A lysine with a long, positively charged side chain sits beside a patch of small and nonpolar residues on non-specific lipid-transfer protein 2 of Arabidopsis thaliana. The binder modelled against this mostly helical site is an antibody Fv.

Target: LMSCGTVNGNLAGCIAYLTRGAPLTQGCCNGVTNLKNMASTTPDRQQACRCLQSAAKAVGPGLNTARAAGLPSACKVNIPYKISASTNCNTVR

Starting design: VH: QVQLVQSGAEVKKPGASVKVSCKASGYTDILGTIHWVRQAPGQGLEWIGYIFLYFDIAYYNQKFKNRVTMTRDTSTSTAYMELSRLRSEDTAVYYCARLKVIIETGSVVLDIWGQGTTLTVSS VL: DIQMTQSPSSLSASVGDRVTITCKASQSLLKNGNNQLNWYQQKPGKAPKLLIYAASSLASGVPSRFSGSGSGTDFTLTISPVQAEDFATYYCQQDKKAPYTFGAGTKLELK

Predicted starting complex, target first:
């Protein structure tokens, strides 16, 4: 299974966009694409979901939740679930 | 084996500023944060806010946001908290701590703490 | 802000006793089926140490004589049997929403 360290590494380029309104960068979107490509099985997608929720909770009140939920669409990456602290990761297929 | 080591005790006069350091070793998570909590003598714990260790991005408890500034130096893995316009009620021990999220429960805990830095504000 | 009320503010016990400490939140701490309530121990001159998370789960290395219970707004920390090293101050903390607020603490003293 994919580690949350790897997930966080791919999100690093996105943190300014997600927390303080900086513009979306290609580096951020490259990370989102990498995460999609690495999550090739249902267990991997569930683990990525759990890691993303953990990151969202760690950032907590500093997180722009609308930007977080919309990040796949903004990067034109098709992810089969919403990135949010409330997603039930066990339902991710 | 994350360790957090803080700067030494400070004595300040009202109106001055103080800057406390927290050196993190072994803390390699790129999204890692350092949280600051204070404790006045004989009182409980009060959360001040956090800063990312690898990004110049901080979030402050609204109670403090006009007087506190958090910064960091990535090359030394050190976080800083500066409190300005000091008053006698700012006398407290100031702790830095690592936040950990426990995935199975969604719990947000402070699992590793610095040793504390005592600040005394007196005229 | 979520207010956390602990009781009692202090209590005395002997080694071997069973003690309980209560913590009440101003609103439910339940989120996604989990209670967002943690307990910390603090000895004089030392930083707090995590004991329990999610109301009832023991942190790594914490002896089984510590246990937590409760749900929603009402929570209890139990120490049974009390050992000499357990004389300290205990804090509950909610982690449901920032600011992450603590109770005022309960000091456990040797009788």
């Amino acid at each position: 299974l994919m580690s949350c360290g790897t997930v966080n590494g791919n999100l690093a380029g996105c943190i300014a966009y997600l927390t303080r309104g900086a513009p979306l960068t290609q580096g951020c979107c490259n990370g989102v694409t990498n995460l999609k490509n690495m999550a090739s099985t249902t267990p991997d997608r569930q683990q990525a979901c759990r890691c993303l929720q953990s990151a969202a909770k760690a950032v907590g009140p500093g997180l722009n939740t609308a930007r977080a939920a919309g990040l796949p669409s903004a990067c034109k990456v098709n992810i089969p679930y919403k990135i949010s602290a409330s997603t039930n990761c066990n339902t991710v297929r | 084996q994350v360790q957090l080591v803080q700067s030494g005790a400070e004595v300040k006069k009202p109106g001055a500023s103080v800057k406390v350091s927290c050196k993190a070793s072994g803390y390699t998570d790129i999204l890692g944060t350092i949280h600051w909590v204070r404790q006045a003598p004989g009182q409980g714990l009060e959360w001040i806010g956090y800063i990312f260790l690898y990004f110049d991005i901080a979030y402050y408890n609204q109670k403090f946001k006009n007087r506190v500034t958090m910064t960091r130096d990535t090359s030394t893995s050190t976080a800083y908290m500066e409190l300005s316009r000091l008053r006698s009620e700012d006398t407290a021990v100031y702790y830095c701590a690592r936040l950990k999220v426990i995935i199975e429960t969604g719990s947000v805990v402070l699992d590793i703490w610095g040793q504390g830095t005592t600040l005394t504000v007196s005229s | 802000d979520i207010q956390m009320t602990q009781s009692p503010s202090s209590l005395s016990a002997s080694v071997g006793d069973r003690v309980t400490i209560t913590c009440k939140a101003s609103q439910s701490l339940l989120k996604n089926g989990n209670n967002q309530l943690n307990w910390y121990q603090q000895k004089p001159g030392k930083a707090p140490k995590l004991l329990i998370y999610a109301a009832s789960s023991l942190a790594s290395g914490v002896p089984s004589r510590f246990s937590g219970s409760g749900s929603g707004t009402d929570f209890t920390l139990t120490i049974s049997p009390v050992q000499a090293e357990d004389f300290a101050t205990y804090y509950c903390q909610q982690d449901k929403k920032a600011p992450y607020t603590f109770g005022a603490g309960t000091k456990l003293e040797l009788k």

Binder residues are labelled HC (heavy chain) or LC (light chain) and numbered sequentially along each chain; unlabelled residues, such as that lysine, Lys57, belong to the target. All structures and rankings here are computed, and none has been checked by experiment. Each mutant is compared with its parent, the best design so far.

## Mutant 1: HC 108

HC Val108, which lies against Lys57, is changed to Arg. The ranking hardly moves, and the parent stays. The arginine adds a hydrogen bond to the Lys57 backbone but brings two positive charges together, so the effects may cancel.

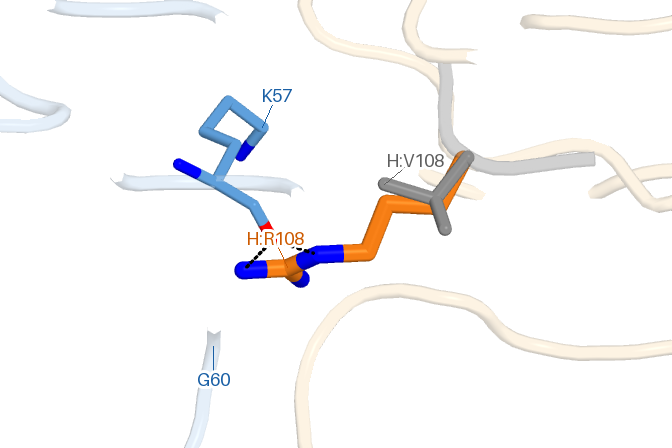
HC Val108 (gray) to Arg (orange), with target Lys57 and Gly60 in blue. Only one of the repeated predictions is pictured each time, with dashes for its possible hydrogen bonds; a bond that most other predictions lack is treated as absent in the text.

## Mutant 2: HC 57

The edit HC Ile57 to Phe replaces a side chain touching Ile15, Ala16 and Arg20. The mutant ranks worse. The ring keeps Arg20 but trades the other two for Thr19 and Gly62, suggesting that isoleucine fits this nonpolar helix surface better.

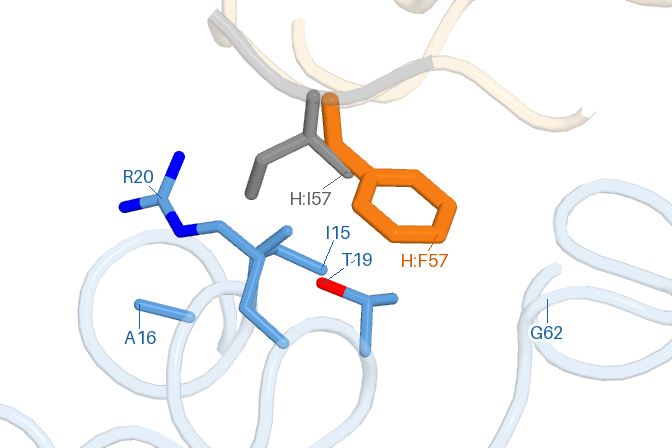
HC Ile57 to Phe, with target Ile15, Ala16, Thr19, Arg20 and Gly62.

## Mutant 3: HC 31, 55, 106; LC 31

HC Leu31 to Tyr and HC Phe55 to Asn alter two contacts with Ile15. HC Gly106 to Asn changes a backbone partner of Lys57, and LC Lys31 to Tyr removes a positive charge near it. The predicted loss is large. No reliable complex emerges, perhaps because the nonpolar cover over Ile15 is disrupted.

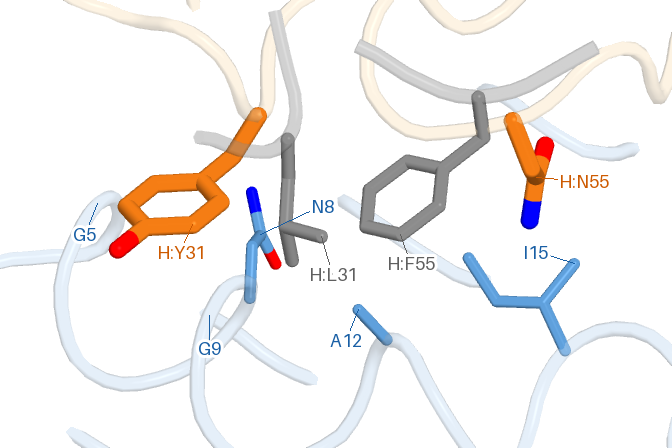
HC Leu31 to Tyr and HC Phe55 to Asn near target Asn8, Ala12 and Ile15, with the parent superimposed.

## Mutant 4: HC 31, 52, 59, 106

The edits are HC Leu31 to Tyr and HC Phe52 to Thr, both on Ile15, HC Tyr59 to Asn on Pro61 and Gly62, and HC Gly106 to Lys beside Lys57. This mutant ranks far worse, and its placement is uncertain. Losing two aromatic contacts and adding charge near Lys57 are both plausible causes.

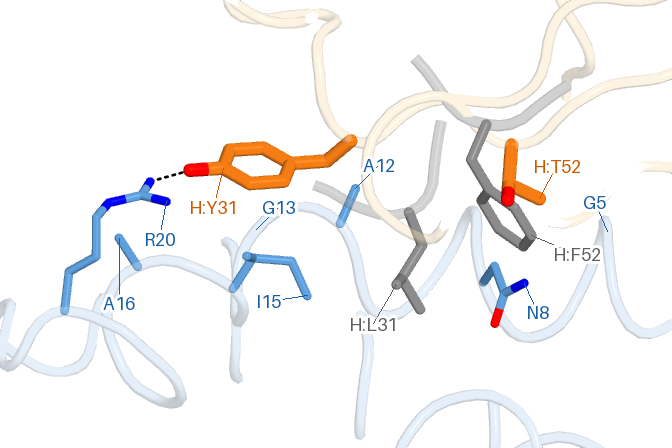
HC Leu31 to Tyr and HC Phe52 to Thr near target Asn8 and Ile15, with the parent superimposed.

## Mutant 5: HC 31, 57, 103

HC Leu31 to Gln and HC Ile57 to Val change two neighbors of Ile15, while HC Ile103 to Trp enlarges the residue on Arg50. The result is far inferior by the score. Without a dependable structure, the effects of added polarity, a shorter side chain and extra bulk cannot be separated.

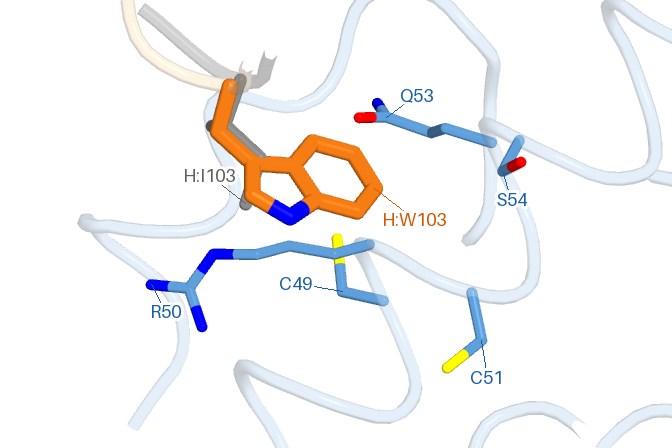
HC Ile103 to Trp near target Arg50, Cys51 and Ser54, with the parent superimposed.

## Mutant 6: HC 55, 59, 99; LC 32

This mutant combines HC Phe55 to Tyr at Ala12 and Ile15, HC Tyr59 to Thr at Pro61 and Gly62, HC Leu99 to Tyr at Ala58, and LC Asn32 to Trp at the fringe by Ala85 and Ser86. A large predicted loss follows. The docking is too uncertain to single out a cause.

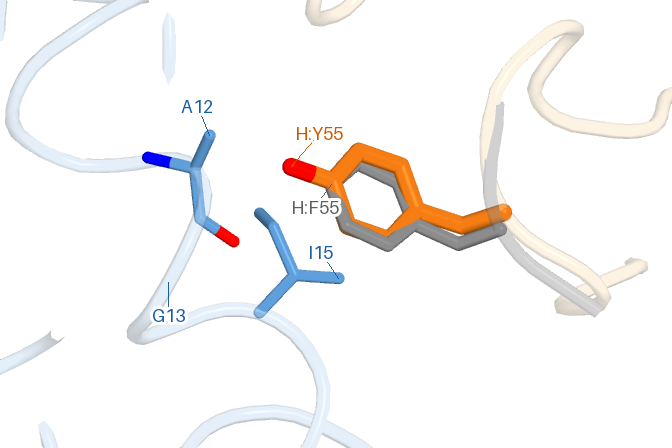
HC Phe55 to Tyr, with target Ala12, Gly13 and Ile15.

## Mutant 7: HC 52, 57, 108; LC 36

HC Phe52 to Trp and HC Ile57 to Asn replace side chains resting on Ile15. HC Val108 to Asp and LC Gln36 to Glu make two neighbors of Lys57 acidic. The mutant ranks far worse and has no well-defined pose. Acids should complement lysine, so disturbed packing at Ile15 is a reasonable suspect.

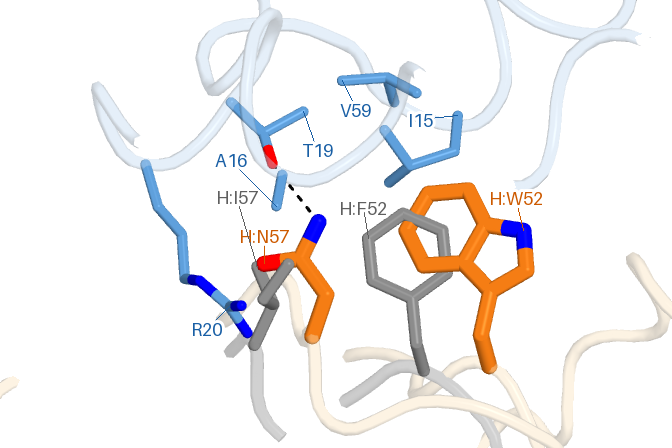
HC Ile57 to Asn and HC Phe52 to Trp, with target Ile15, Arg20 and Val59.

## Mutant 8: HC 99

HC Leu99, resting on Ala58, becomes Trp. This single edit brings a large predicted loss. Tryptophan still meets Ala58, but HC Tyr50 loses its packing against Val59, and HC Phe52 and HC Ile57 both leave Ile15. The bulky ring probably acts as a wedge, shifting neighboring contacts out of register.

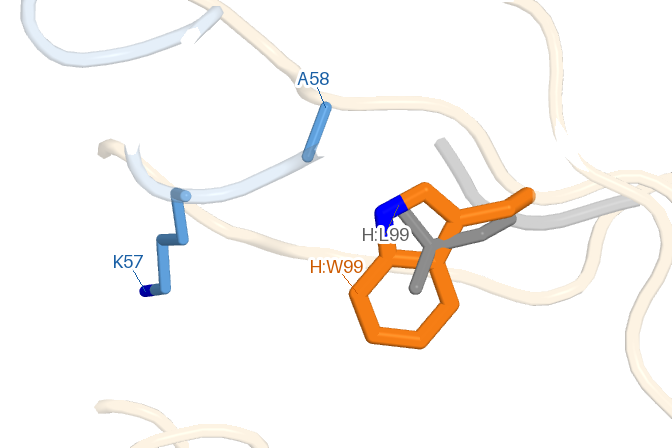
HC Leu99 to Trp, with target Lys57 and Ala58.

## Mutant 9: HC 33, 55, 106

HC Thr33 to Ile changes a residue with no stable contact, HC Phe55 to Tyr adds a hydroxyl near Ala12 and Ile15, and HC Gly106 to Leu adds a side chain where the backbone bonds to Lys57. The mutant is about level with the parent and is not kept.

The isoleucine reaches Ala58 and Val59, the tyrosine preserves the old ring's contacts, and the leucine meets Gln53, Ser54 and Lys57. However, HC Asp29 loses its hydrogen bond to Asn8 and HC Leu31 leaves Ile15, which may offset the added packing.

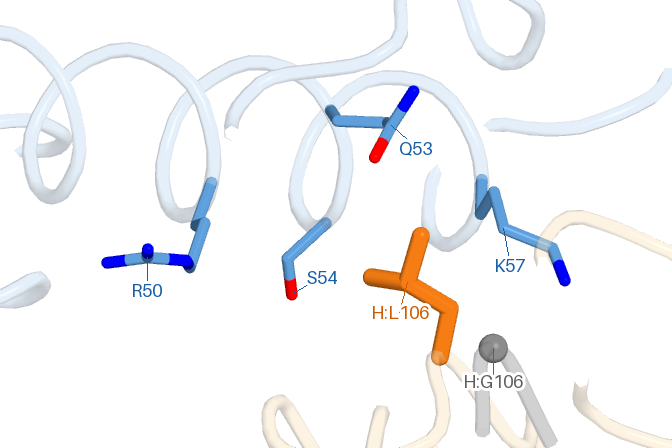
HC Gly106 to Leu, with target Arg50, Gln53, Ser54 and Lys57.

## Mutant 10: HC 55, 57, 99, 102

HC Phe55 and HC Ile57, both on Ile15, each become His. HC Leu99 to Ala shortens the residue on Ala58, and HC Ile102 to Val trims one with no lasting contact. By the score, the mutant is far inferior. Its geometry is unresolved, though more polar and smaller side chains would be expected to cover nonpolar surface poorly.

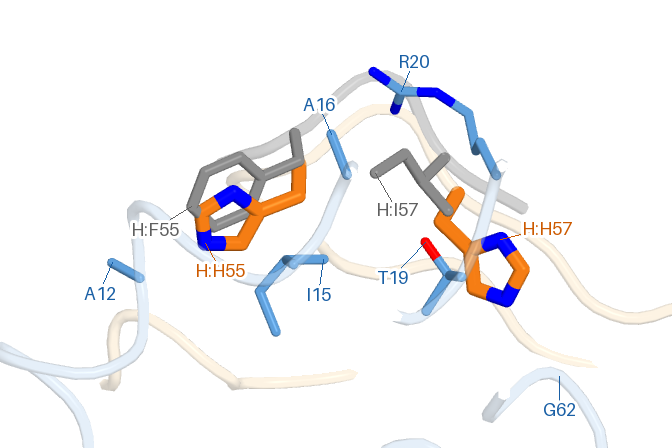
HC Ile57 to His and HC Phe55 to His, with target Ala12, Ile15, Ala16 and Arg20.

## Mutant 11: HC 55, 57; LC 36

The same pair on Ile15 receives HC Phe55 to Arg and HC Ile57 to Tyr, while LC Gln36, which grazes Lys57, becomes Trp. The ranking is far worse, with no trustworthy pose. Charge on the nonpolar patch may be costly, and the tyrosine echoes the unfavorable ring of mutant 2.

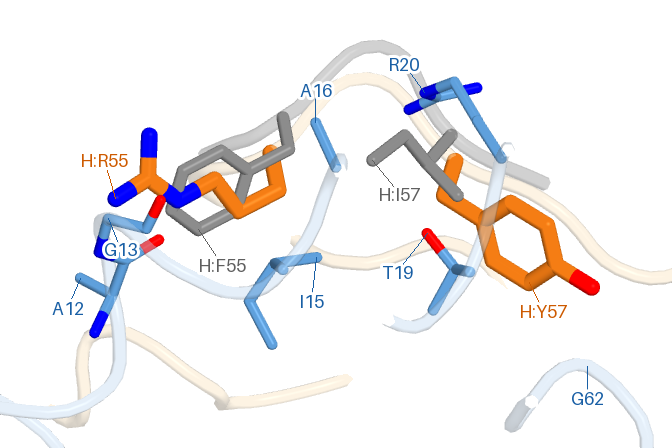
HC Ile57 to Tyr and HC Phe55 to Arg, with target Ala12, Ile15 and Arg20.

## Mutant 12: HC 106

HC Gly106, whose backbone bonds to Lys57, is changed to Leu alone. The mutant ranks better and becomes the parent. Leucine retains that bond and lies against Gln53, while new hydrogen bonds join LC Asn32 to the Ala85 backbone and LC Gln36 to Lys57. It probably fills space that glycine leaves empty, a benefit the companion edits in mutant 9 apparently mask.

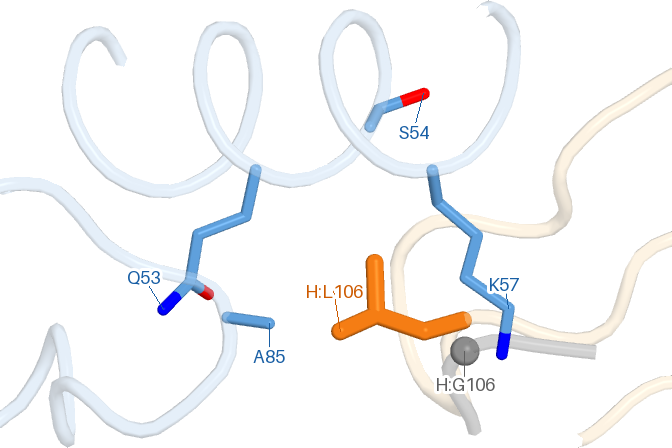
HC Gly106 to Leu, with target Gln53, Ser54, Lys57 and Ala85.

## Mutant 13: HC 103

HC Ile103 to Met puts a longer, unbranched side chain at the contact with Arg50. There is no clear predicted change, so the parent stands. Methionine reaches Cys4 and Cys51 as well as Arg50, but touching more residues need not improve a design.

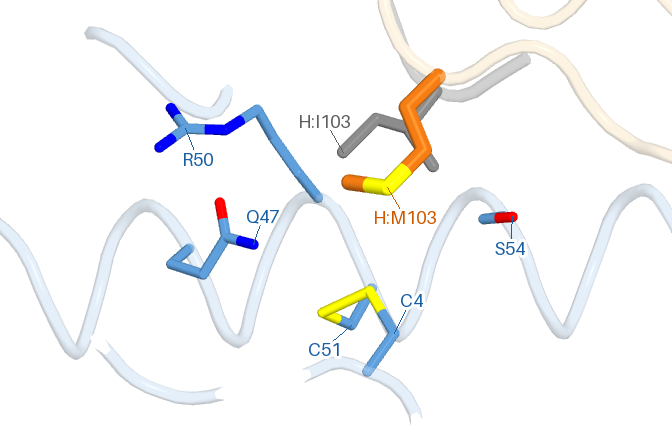
HC Ile103 to Met, with target Cys4, Arg50 and Cys51.

## Mutant 14: HC 56, 103, 108; LC 31

HC Asp56, whose backbone bonds to Arg20, becomes Pro, and LC Lys31, now just brushing Ala85, becomes Glu. They accompany HC Ile103 to Met at Arg50 and HC Val108 to Arg at Lys57. The combination gives a predicted gain, and all four edits carry forward.

LC Glu31 forms a salt bridge with Lys57, and HC Arg108 bonds to the Lys57 backbone, while LC Gln36 and LC Asp95 lose their hydrogen bonds to that residue. The methionine adds Cys4, and the proline only skims Arg20. Since the methionine and arginine edits each make little difference alone, the charge reversal is an attractive explanation, although no mutant isolates it.

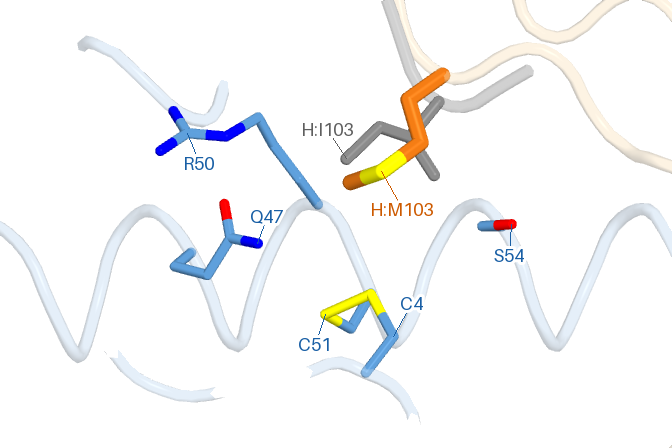
HC Ile103 to Met, with target Cys4, Gln47, Arg50, Cys51 and Ser54.

## Mutant 15: HC 108; LC 31, 36

HC Arg108 to Val and LC Glu31 to Lys revert two partners of Lys57, while LC Gln36 to Asp makes a marginal neighbor acidic. The mutant roughly ties with the parent, which is retained. LC Asp36 takes over the salt bridge, suggesting that the countercharge to Lys57 can come from either light-chain position.

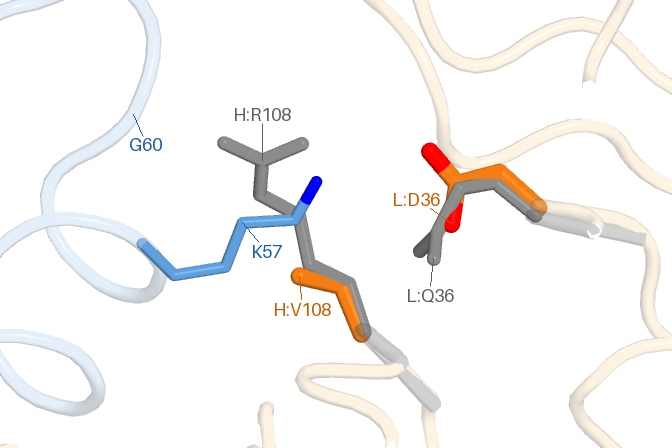
HC Arg108 to Val and LC Gln36 to Asp, with target Lys57 and Gly60.

## Mutant 16: HC 110; LC 36, 98

HC Leu110 to Phe alters a residue without a stable target contact, LC Gln36 to Ala shortens one grazing Lys57, and LC Ala98 to Gly removes a methyl group at Pro61. The mutant is slightly superior by the score and becomes the parent. Neither the phenylalanine nor the alanine holds a target contact, and the glycine scarcely reaches Pro61. Elsewhere HC Phe52 gains Thr19 and HC Tyr50 loses Pro61. These contacts do not readily explain the small gain.

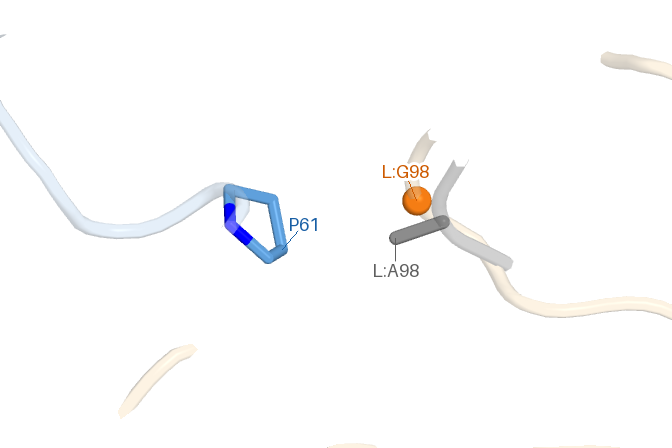
LC Ala98 to Gly, with target Pro61.

## Mutant 17: HC 31, 52, 56, 101

HC Leu31 to Ser and HC Phe52 to Trp change two contacts with Ile15. HC Pro56 to Glu lies near Arg20, and HC Val101 to Phe enlarges the residue against Ser54, Lys57 and Ala58. The predicted loss is large, and the complex cannot be modelled reliably. Lost leucine packing and crowding by larger rings could both contribute.

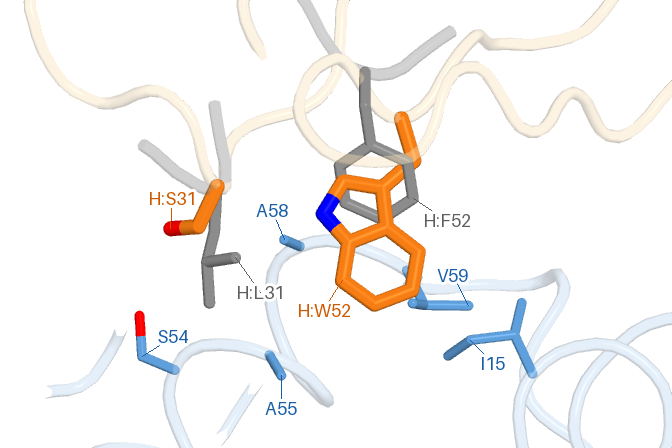
HC Phe52 to Trp and HC Leu31 to Ser near target Ile15, Ala58 and Val59, with the parent superimposed.

## The resulting design

Mutant 16 is the best overall, ranking far better than the starting design, with a confidently predicted interface. It carries HC Asp56 to Pro, HC Ile103 to Met, HC Gly106 to Leu, HC Val108 to Arg, HC Leu110 to Phe, LC Lys31 to Glu, LC Gln36 to Ala and LC Ala98 to Gly.

Final design: VH: QVQLVQSGAEVKKPGASVKVSCKASGYTDILGTIHWVRQAPGQGLEWIGYIFLYFPIAYYNQKFKNRVTMTRDTSTSTAYMELSRLRSEDTAVYYCARLKVIMETLSRVFDIWGQGTTLTVSS VL: DIQMTQSPSSLSASVGDRVTITCKASQSLLENGNNALNWYQQKPGKAPKLLIYAASSLASGVPSRFSGSGSGTDFTLTISPVQAEDFATYYCQQDKKGPYTFGAGTKLELK

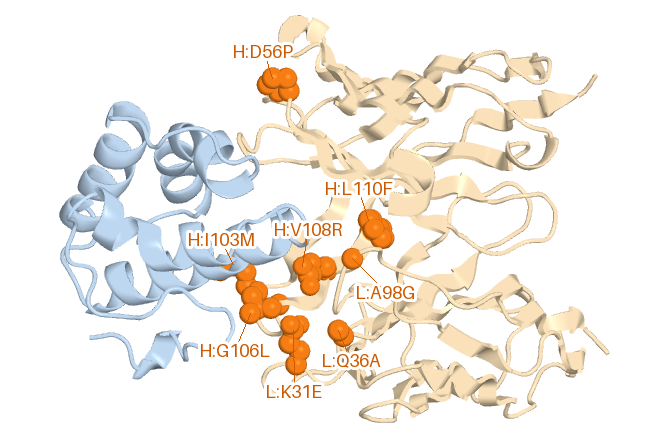
The final complex, with the target pale blue, the binder pale orange and side chains that differ from the start as orange spheres.

The predictions favor a close nonpolar fit over Ala12, Ile15, Ala58 and Val59, supplied by aliphatic HC Leu31, HC Ile57, HC Leu99 and HC Val101 and aromatic HC Tyr50, HC Phe52 and HC Phe55. At the margins, HC Asp29 bonds to Asn8 and HC Tyr59 covers Pro61 and Gly62. Around Lys57, they favor leucine over glycine at HC 106 and appear to favor an acid at LC 31 or LC 36. HC 103 accepts Ile or Met, and HC 108 accepts Val or Arg.

The clearest edits to avoid are Trp at HC 99 and Phe at HC 57, each a predicted loss alone. Replacing several nonpolar contacts at once with polar or bulkier residues also ranks far worse, though the blame cannot be divided. The favored course is to preserve the packing around Ile15 and Ala58 while adding packing and complementary charge around Lys57.